Reviewing a nanobody against an S1 motif domain protein from Streptomyces

A histidine on a loop was the most distinctive feature of this site: the starting nanobody touched it from its framework and from all three of its CDRs. The target was an S1 motif domain-containing protein from unclassified Streptomyces, and the sequence used may be one domain of it. Every structure and every binding outcome described here was computed; nothing was measured at the bench. Both chains are numbered sequentially from the first residue shown, so binder positions do not follow the usual antibody schemes.

Target sequence: MFRNHQELDVTVIAVASVGSRVEVDGETGFIDQVKHPSWWDENCPPPEAGDRLHVVVLDASREEPRFSALQRDIDMGRHLRDTEARDHPGRAGTAPQKAGSGGSPHMDSSPAAELQIHSVEDGGATPAVCIVRCMGGVVRTGQRFTTPPAVAVTGDPVLLSLDWIKCYERTVDFIHPPWNAKVGLSGSGVNSLTRGIILTALADEGP

Starting design: EVQLVESGGGLVQAGGSLRLSCVASGINLRYVSIAWYRQPPGNERDWVATIFGRGLDYADSVKGRFTVSRDNAKNTLYLQMNSLEPEDTATYYCWDHENLIWGQGTLVTVSS

Predicted structure:
């Protein structure tokens, strides 16, 4: 059984466009393409079957566990294991600020947040689970999204709420370019989502 | 413990230039994604630019005027701001998305 933050050596057994299936001790797991160094470093060759990789467990609770071969994720896993193994001090960092919600004079002067659908992971779920890339602006949980009018040629409106954002299996309140994230999307038109669709955030409108 | 400390803010005339620094400790900037944000007076924090691995992304409003660079030996991220406009007036922050850490910010004021 794998545990979150555990480090392993795995072997790539199959490569797809969205990631690699890997194996260790007869168990299989998955490395998303953005969790392999080649996504971030053009001098790193893409994964191939037979490759041996050092990885960290990101999410052991899935039927097929998720791993990362990124050094930053491995380092974070080591940090989290070390913190759990020692007496736990209150390590409140600098006072983090939530994204400011001060009175804004003009909503239309802010750049609109944009998401591109990379894949639909579970379109039948509520909310639907998608992998997205932030293309512009700041994408925040609770925002509502639509397609641009030129894309919405059907009679079905697209009006979606962003229910949650997960980066590297950690829940976050917002993302910015170029982050990919797993998101929950719900609302009208969710069943029409496909790879490549661009969603644009709606400005908040008062009652 | 991860810390980000911004500096280099100040008062500058429109058309001028300024370079901001973000000194990191507790992380290696070579292998992490760090973003510059800015908060204009009375507004939300807006994304300015991100450095991630070898990649750089810029908000459209700053493309061609702002440049992000990194000095790995000093573990420092820079934001070179050229052709400054009054609309660039804001408190500028570094953001580490992986550790969820903000710096304390540095104020930039662009006078007309």
């Amino acid at each position: 059984m794998f545990r979150n933050h555990q480090e392993l050596d795995v072997t790539v057994i199959a490569v797809a466009s969205v990631g690699s299936r890997v194996e260790v001790d007869g168990e299989t797991g998955f490395i998303d393409q953005v969790k392999h160094p080649s996504w971030w470093d053009e001098n790193c060759p893409p994964p191939e079957a037979g490759d041996r990789l050092h990885v960290v467990v990101l999410d052991a609770s899935r039927e097929e566990p998720r791993f990362s071969a990124l050094q930053r994720d491995i380092d974070m896993g080591r940090h989290l294991r070390d913190t759990e193994a020692r007496d736990h001090p209150g390590r409140a960092g600098t006072a983090p600020q939530k994204a400011g919600s001060g009175g804004s004079p003009h909503m239309d002067s802010s750049p609109a947040a944009e998401l591109q659908i990379h894949s639909v992971e579970d379109g039948g779920a509520t909310p639907a689970v998608c992998i997205v890339r932030c293309m512009g602006g700041v994408v925040r949980t609770g925002q509502r999204f639509t397609t641009p009018p030129a894309v919405a040629v059907t009679g079905d409106p697209v009006l979606l709420s962003l229910d949650w954002i997960k980066c590297y299996e950690r829940t976050v309140d917002f993302i910015h370019p170029p982050w990919n994230a797993k998101v929950g999307l719900s609302g009208s038109g969710v069943n029409s989502l496909t790879r490549g669709i661009i969603l644009t955030a709606l400005a908040d409108e008062g009652p | 413990e991860v810390q980000l400390v911004e500096s280099g803010g100040g008062l500058v005339q429109a058309g001028g230039s300024l370079r901001l620094s973000c000194v990191a400790s507790g992380i290696n900037l070579r292998y992490v994604s760090i973003a510059w944000y800015r908060q204009p007076p009375g507004n939300e924090r807006d994304w300015v630019a991100t450095i991630f691995g070898r990649g750089l992304d810029y908000a459209d409003s700053v493309k061609g005027r702002f440049t992000v660079s990194r000095d790995n030996a000093k573990n420092t991220l820079y934001l070179q701001m050229n052709s400054l406009e009054p609309e660039d007036t804001a408190t500028y922050y570094c953001w580490d998305h992986e550790n969820l850490i903000w710096g304390q910010g540095t104020l930039v004021t662009v006078s007309s």

That histidine was H176 of the target, with prolines P177 and P178 and the tryptophan W179 directly after it. In the starting model, the binder's A35, Y37, W47, T50 and H97 all lay against H176, and T50 also hydrogen-bonded to the backbone of P177. S33 sat on W179. To one side was the target's R72, which formed a salt bridge with the binder's E98; to another were W39 and W40, close to the CDR2 loop. The binder's W95 rested on F174, and its framework residue E44 paired with the target's R140. This starting design was the first incumbent.

The first variant carried S to L at position 33 and A to V at position 35, both in CDR1, with W to N at position 95 in CDR3. Together these swaps were predicted to impair binding, and the incumbent stood. S33 had lain against W179, A35 against H176 and W95 against F174; the variant gave no interface model that could be trusted. Two small residues had become bulkier and one large aromatic had become small and polar, so a poorer fit is a likely reason, though the three effects cannot be separated.

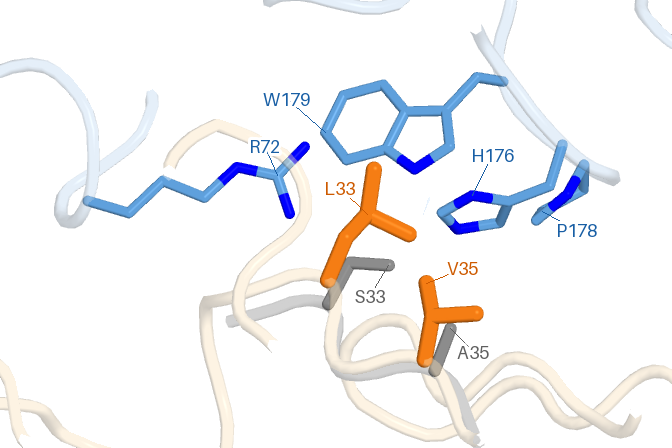
S33L and A35V laid onto the earlier design's pose, near target residues R72, H176, P178 and W179, with old side chains gray, new ones orange and the target blue. Here and below, any dashes link polar atoms that lie close in one sampled model; the description keeps to bonds found in a majority of the models.

Next came two CDR2 swaps, T to D at position 50 and D to W at position 57. The pair was inferior to the incumbent by the score, so neither was kept. T50 had touched H176 and P178 and hydrogen-bonded to the backbone of P177, while D57 only grazed the two prolines. No reliable pose came back. A charge at position 50, where a small side chain had nestled, may have been unwelcome, but the tryptophan could equally have been at fault.

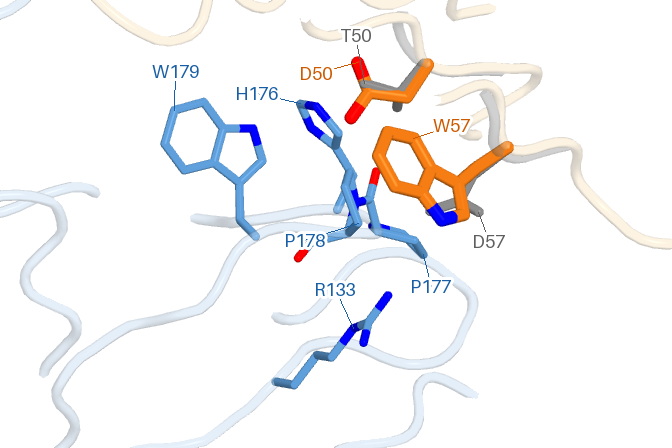
T50D and D57W laid onto the earlier design's pose, near target residues R133, H176, P177, P178 and W179.

The next variant paired N to D at position 28 in CDR1 with F to Q at position 52 in CDR2. It was predicted to improve binding, and both swaps were carried forward. Position 28 had no steady contact with the target before or after. F52 had lain against W40 and P178; Q52 kept W40, gave up P178, and its backbone formed a hydrogen bond to W39. That new bond may have helped, but it did not come from the glutamine side chain itself, and the two swaps were never tested apart.

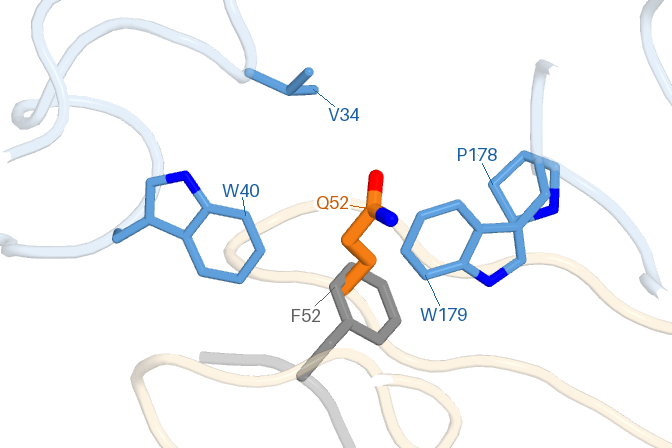
F52Q near target residues V34, W40, P178 and W179.

On this new incumbent, three swaps were made together: T to H at position 50, G to V at position 53 and W to F at position 95. A large predicted loss followed, and the variant was dropped. T50 still held H176, P178 and the backbone of P177, G53 skimmed W39 and W40, and W95 covered F174. None of these contacts could be confirmed in the variant. Histidine and valine are both larger than the residues they replaced and phenylalanine is smaller than tryptophan, so a mismatch in size is plausible at any of the three.

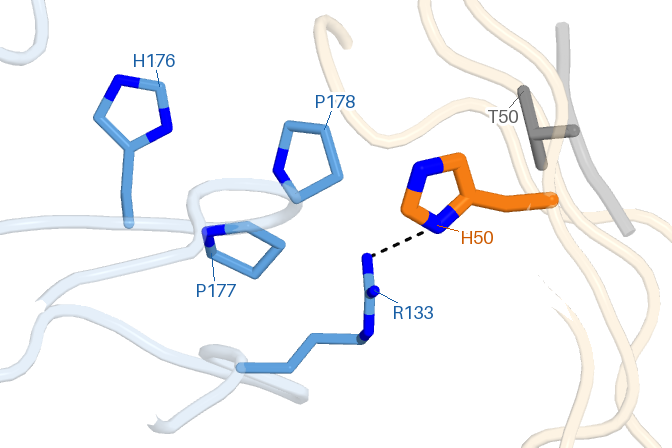
T50H near target residues R133, H176, P177 and P178.

A single swap followed, S to I at position 33 in CDR1. It was predicted to be very harmful, and the incumbent was unchanged. The small, polar S33 had sat against the target's W179, and with isoleucine there the interface could no longer be modelled with confidence. Here the swap stood alone, so the loss belongs to it. The likely reason is bulk, which would also fit the leucine tried earlier at this position.

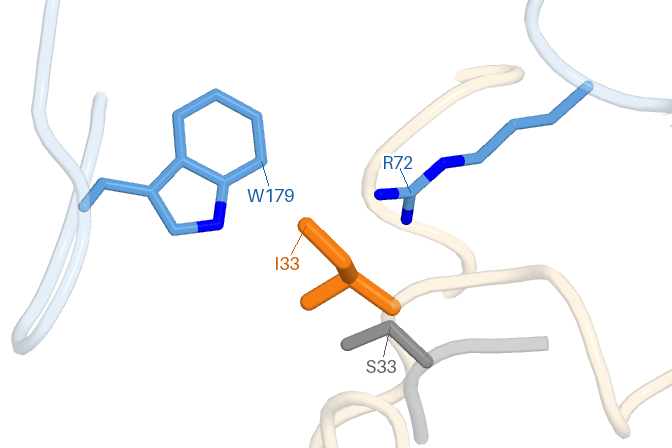
S33I near target residues R72 and W179.

The next variant combined T to S at position 50 with H to L at position 97 and E to W at position 98. It was far inferior by the score and was not adopted. H97 had reached across V172, I175, H176 and W179, with E98 beside it on W179 and T50 on H176 and the prolines. The model offered no dependable replacement for any of them. Losing the ring at position 97 and the negative charge at position 98 may both have hurt, but the result covers all three swaps at once.

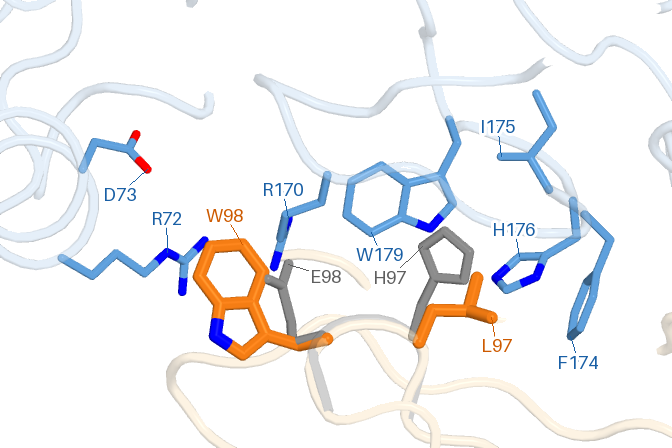
E98W and H97L laid onto the earlier design's pose, near target residues R72, D73, R170, F174, I175, H176 and W179.

Then L to H at position 100, also in CDR3, was tried alone. Binding was predicted to be much impaired, and the leucine stayed. L100 had only skimmed the target's V172, and the histidine version had no trustworthy pose. Exchanging a greasy side chain for a polar one beside a valine is unfavorable, yet so slight a contact does not account for so large a loss.

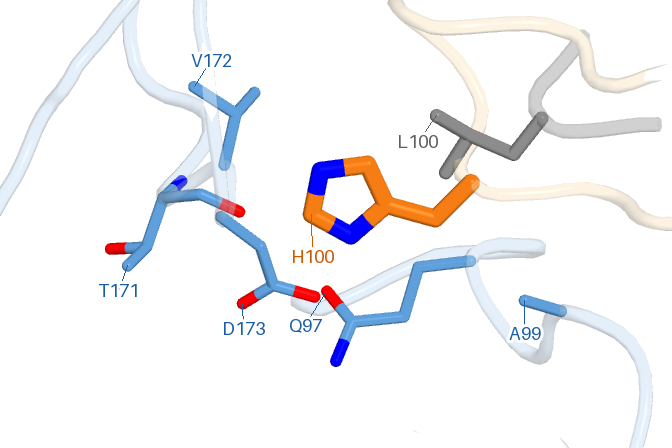
L100H near target residues Q97, A99, T171, V172 and D173.

At position 98, E to L was tested by itself. The swap was predicted to be very harmful, so the glutamate was retained. In the incumbent's model E98 lay against W179, and in the starting model it had also formed a salt bridge with the target's R72. Leucine is of similar size but carries no charge, so the missing negative charge near R72 is the most likely reason for the loss.

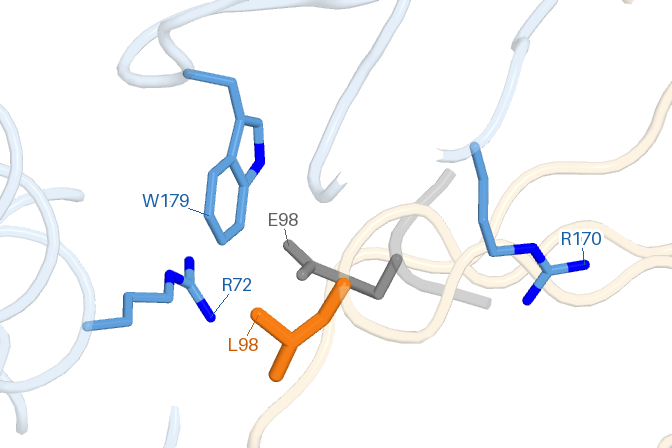
E98L near target residues R72, R170 and W179.

The neighboring residue came next, with H to K at position 97 as the only swap. It brought a large predicted loss, and the incumbent held. H97 had covered V172, I175, H176 and W179, and the lysine variant yielded no pose worth trusting. Lysine replaces a flat ring with a flexible, charged chain, which probably suits this largely aromatic and greasy patch less well.

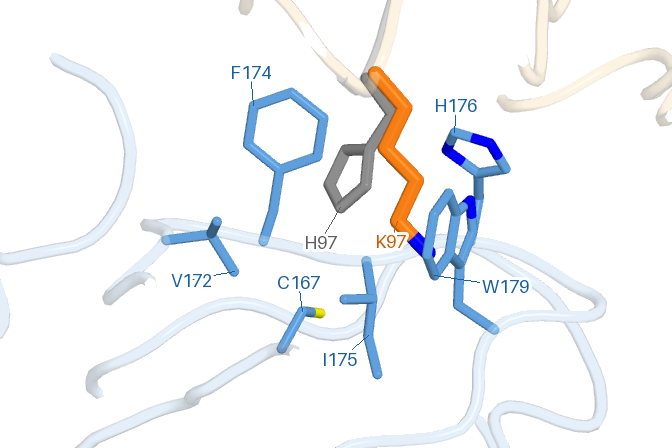
H97K laid onto the earlier design's pose, near target residues C167, V172, F174, I175, H176 and W179.

The following variant changed D to E at position 57 in CDR2 and nothing else. It was superior by the score and became the new incumbent. D57 had touched P178; E57 touched both P177 and P178. The binder's Y37 also gained contact with F174, although its D46 now lay near the target's D108, a pairing of like charges. Glutamate keeps the negative charge on a longer side chain, and that extra reach is the likely benefit.

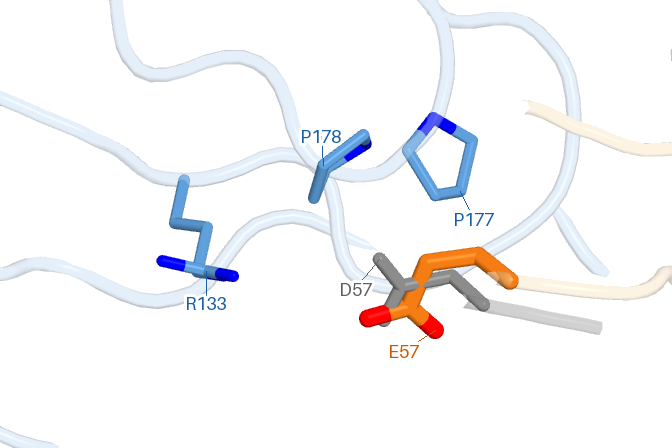
D57E near target residues R133, P177 and P178.

With E57 in place, the next variant joined H to I at position 97 with E to Y at position 98. Binding was predicted to be far weaker, and the pair was rejected. H97 had rested on I175, H176 and W179, while E98 paired with R72, touched W179 and hydrogen-bonded through its backbone to R170. No confident interface survived. Isoleucine removed the ring and tyrosine removed the charge, in line with the earlier losses at both positions, but their shares cannot be told apart.

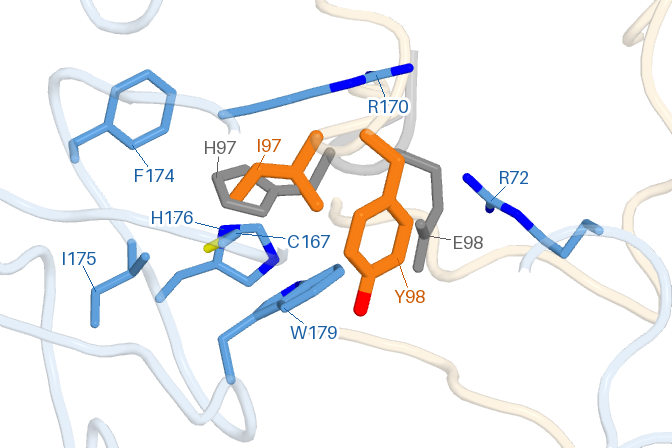
H97I and E98Y laid onto the earlier design's pose, near target residues R72, C167, R170, F174, I175, H176 and W179.

Another pair followed: A to E at position 35 and E to D at position 98. This variant too was predicted to be much worse, and neither swap was carried on. A35 had lain against H176, and E98 had held R72 as before; afterward the pose was not reliable. Aspartate keeps the charge but is shorter, so reach may matter at position 98 as well as charge. The larger, charged residue at position 35 could also have caused the loss.

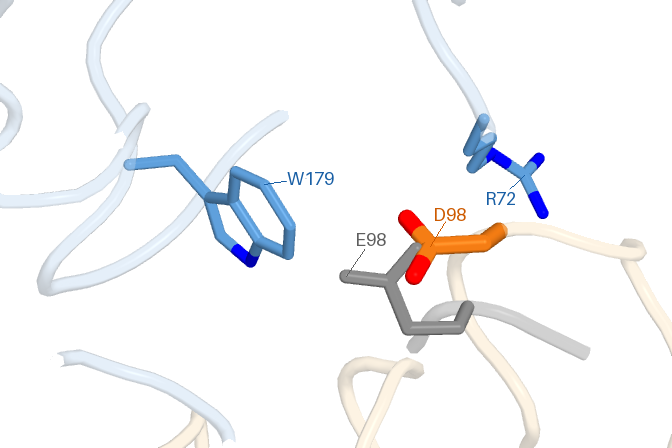
E98D near target residues R72 and W179.

Three adjacent CDR2 residues were then changed together: G to F at position 53, R to P at position 54 and G to K at position 55. The result was a large predicted loss, and the incumbent remained. G53 and G55 had lain close to W39, and R54 had touched it and bonded to it backbone to backbone. In the variant none of the three kept a steady contact, the whole pose shifted, and Q52 lost its backbone bond to W39. E44 and L100 gained contacts with R140 and R170, which evidently did not compensate. Proline is rigid and cannot donate a backbone hydrogen bond, so it may have disturbed the loop, but the other two swaps remain suspects.

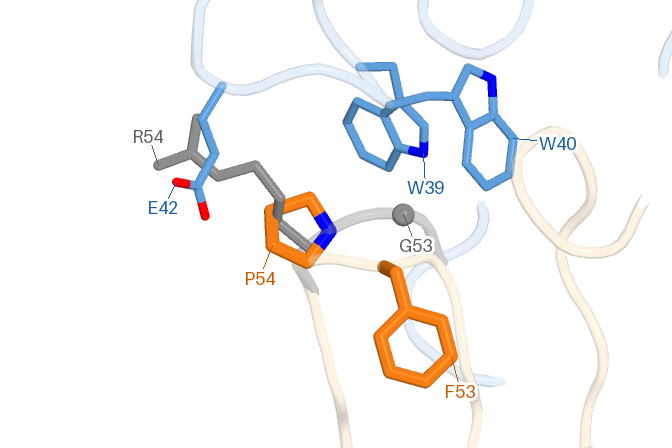
R54P and G53F, with the old binder laid onto the new pose, near target residues W39, W40 and E42.

The next variant made R to T at position 30 and I to M at position 34 in CDR1, along with G to L at position 55 in CDR2. It was predicted to be helpful, and all three swaps were kept. L55 settled against W39 and P178, where the glycine had made only passing contact with W39. R54 lost its backbone bond to W39, T30 stayed at the edge of W40, and position 34 had no steady contact either way. The greasy leucine against a tryptophan and a proline is the most visible gain, though the other two swaps were not tested separately.

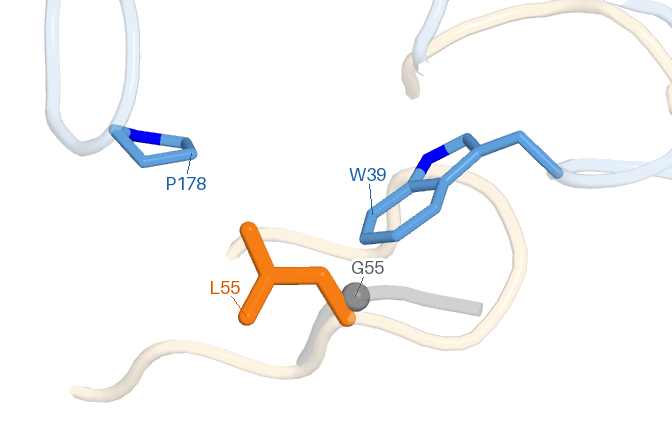
G55L near target residues W39 and P178.

On that incumbent, T to S at position 50 was combined with L to P at position 55. The pair was predicted to be very harmful and was discarded. S50 kept its hydrogen bond to the backbone of P177 but no longer touched H176 or P178, and P55 lost the contacts L55 had made with W39 and P178. H97 also let go of I175, while Y31 gained R72. Lost greasy contact is the likely reason, since serine lacks threonine's methyl group, but the two swaps cannot be ranked.

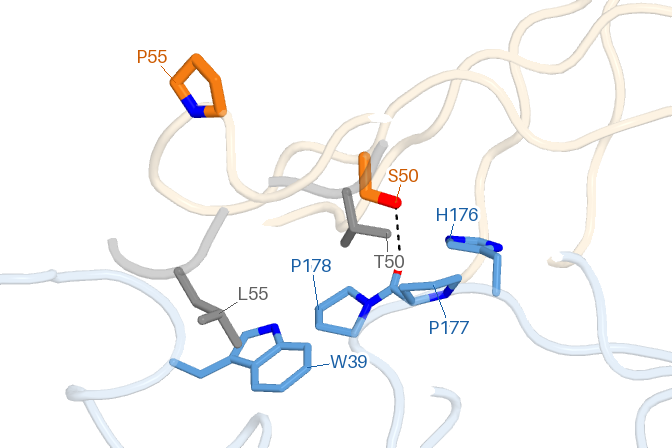
T50S and L55P near target residues W39, H176, P177 and P178.

The best design overall was therefore the incumbent carrying D28, T30, M34, Q52, L55 and E57. It was predicted to bind far better than the starting design, with a confidently modelled interface in which E57 also formed a salt bridge with the target's R133.

Final design: EVQLVESGGGLVQAGGSLRLSCVASGIDLTYVSMAWYRQPPGNERDWVATIQGRLLEYADSVKGRFTVSRDNAKNTLYLQMNSLEPEDTATYYCWDHENLIWGQGTLVTVSS

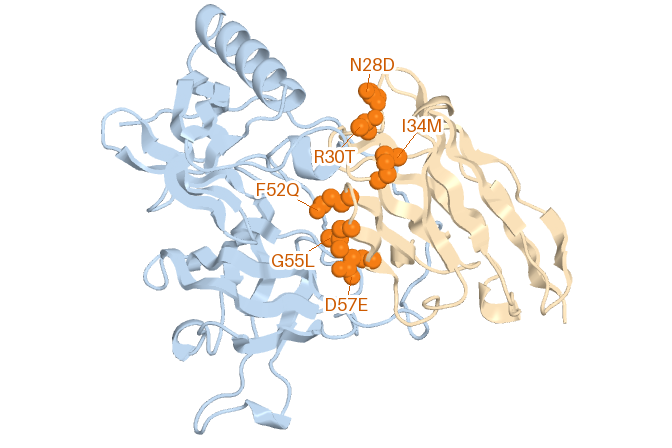
The whole final complex, with the target pale blue, the binder pale orange and the side chains that differ from the start shown as orange spheres.

For this target, the predictions favor a binder that fits closely around H176 and W179 and anchors itself on R72. Position 33 wants a small residue such as serine; isoleucine alone was predicted to be very harmful, and leucine failed in company. Position 97 wants histidine's ring, since lysine alone failed, as did leucine and isoleucine in combinations. Position 98 wants glutamate for R72: leucine alone failed, and the shorter aspartate also failed, though alongside another swap.

In CDR2, glutamate at position 57 was the clearest single gain, offering reach to the prolines and a charge for R133. Leucine at position 55 appears to suit W39 and P178, and glutamine at position 52 was compatible with W40, but both arrived with other swaps. Threonine at position 50 is best left alone, because it combines a hydrogen bond with greasy contact and every replacement sat in a losing variant, though never by itself. The same caution covers alanine at position 35 and tryptophan at position 95. Leucine at position 100 should also stay, even though its contacts do not show why.

What to avoid, on these predictions, is bulk at position 33, loss of the ring at position 97, loss of the negative charge at position 98, and wholesale change across positions 53 to 55.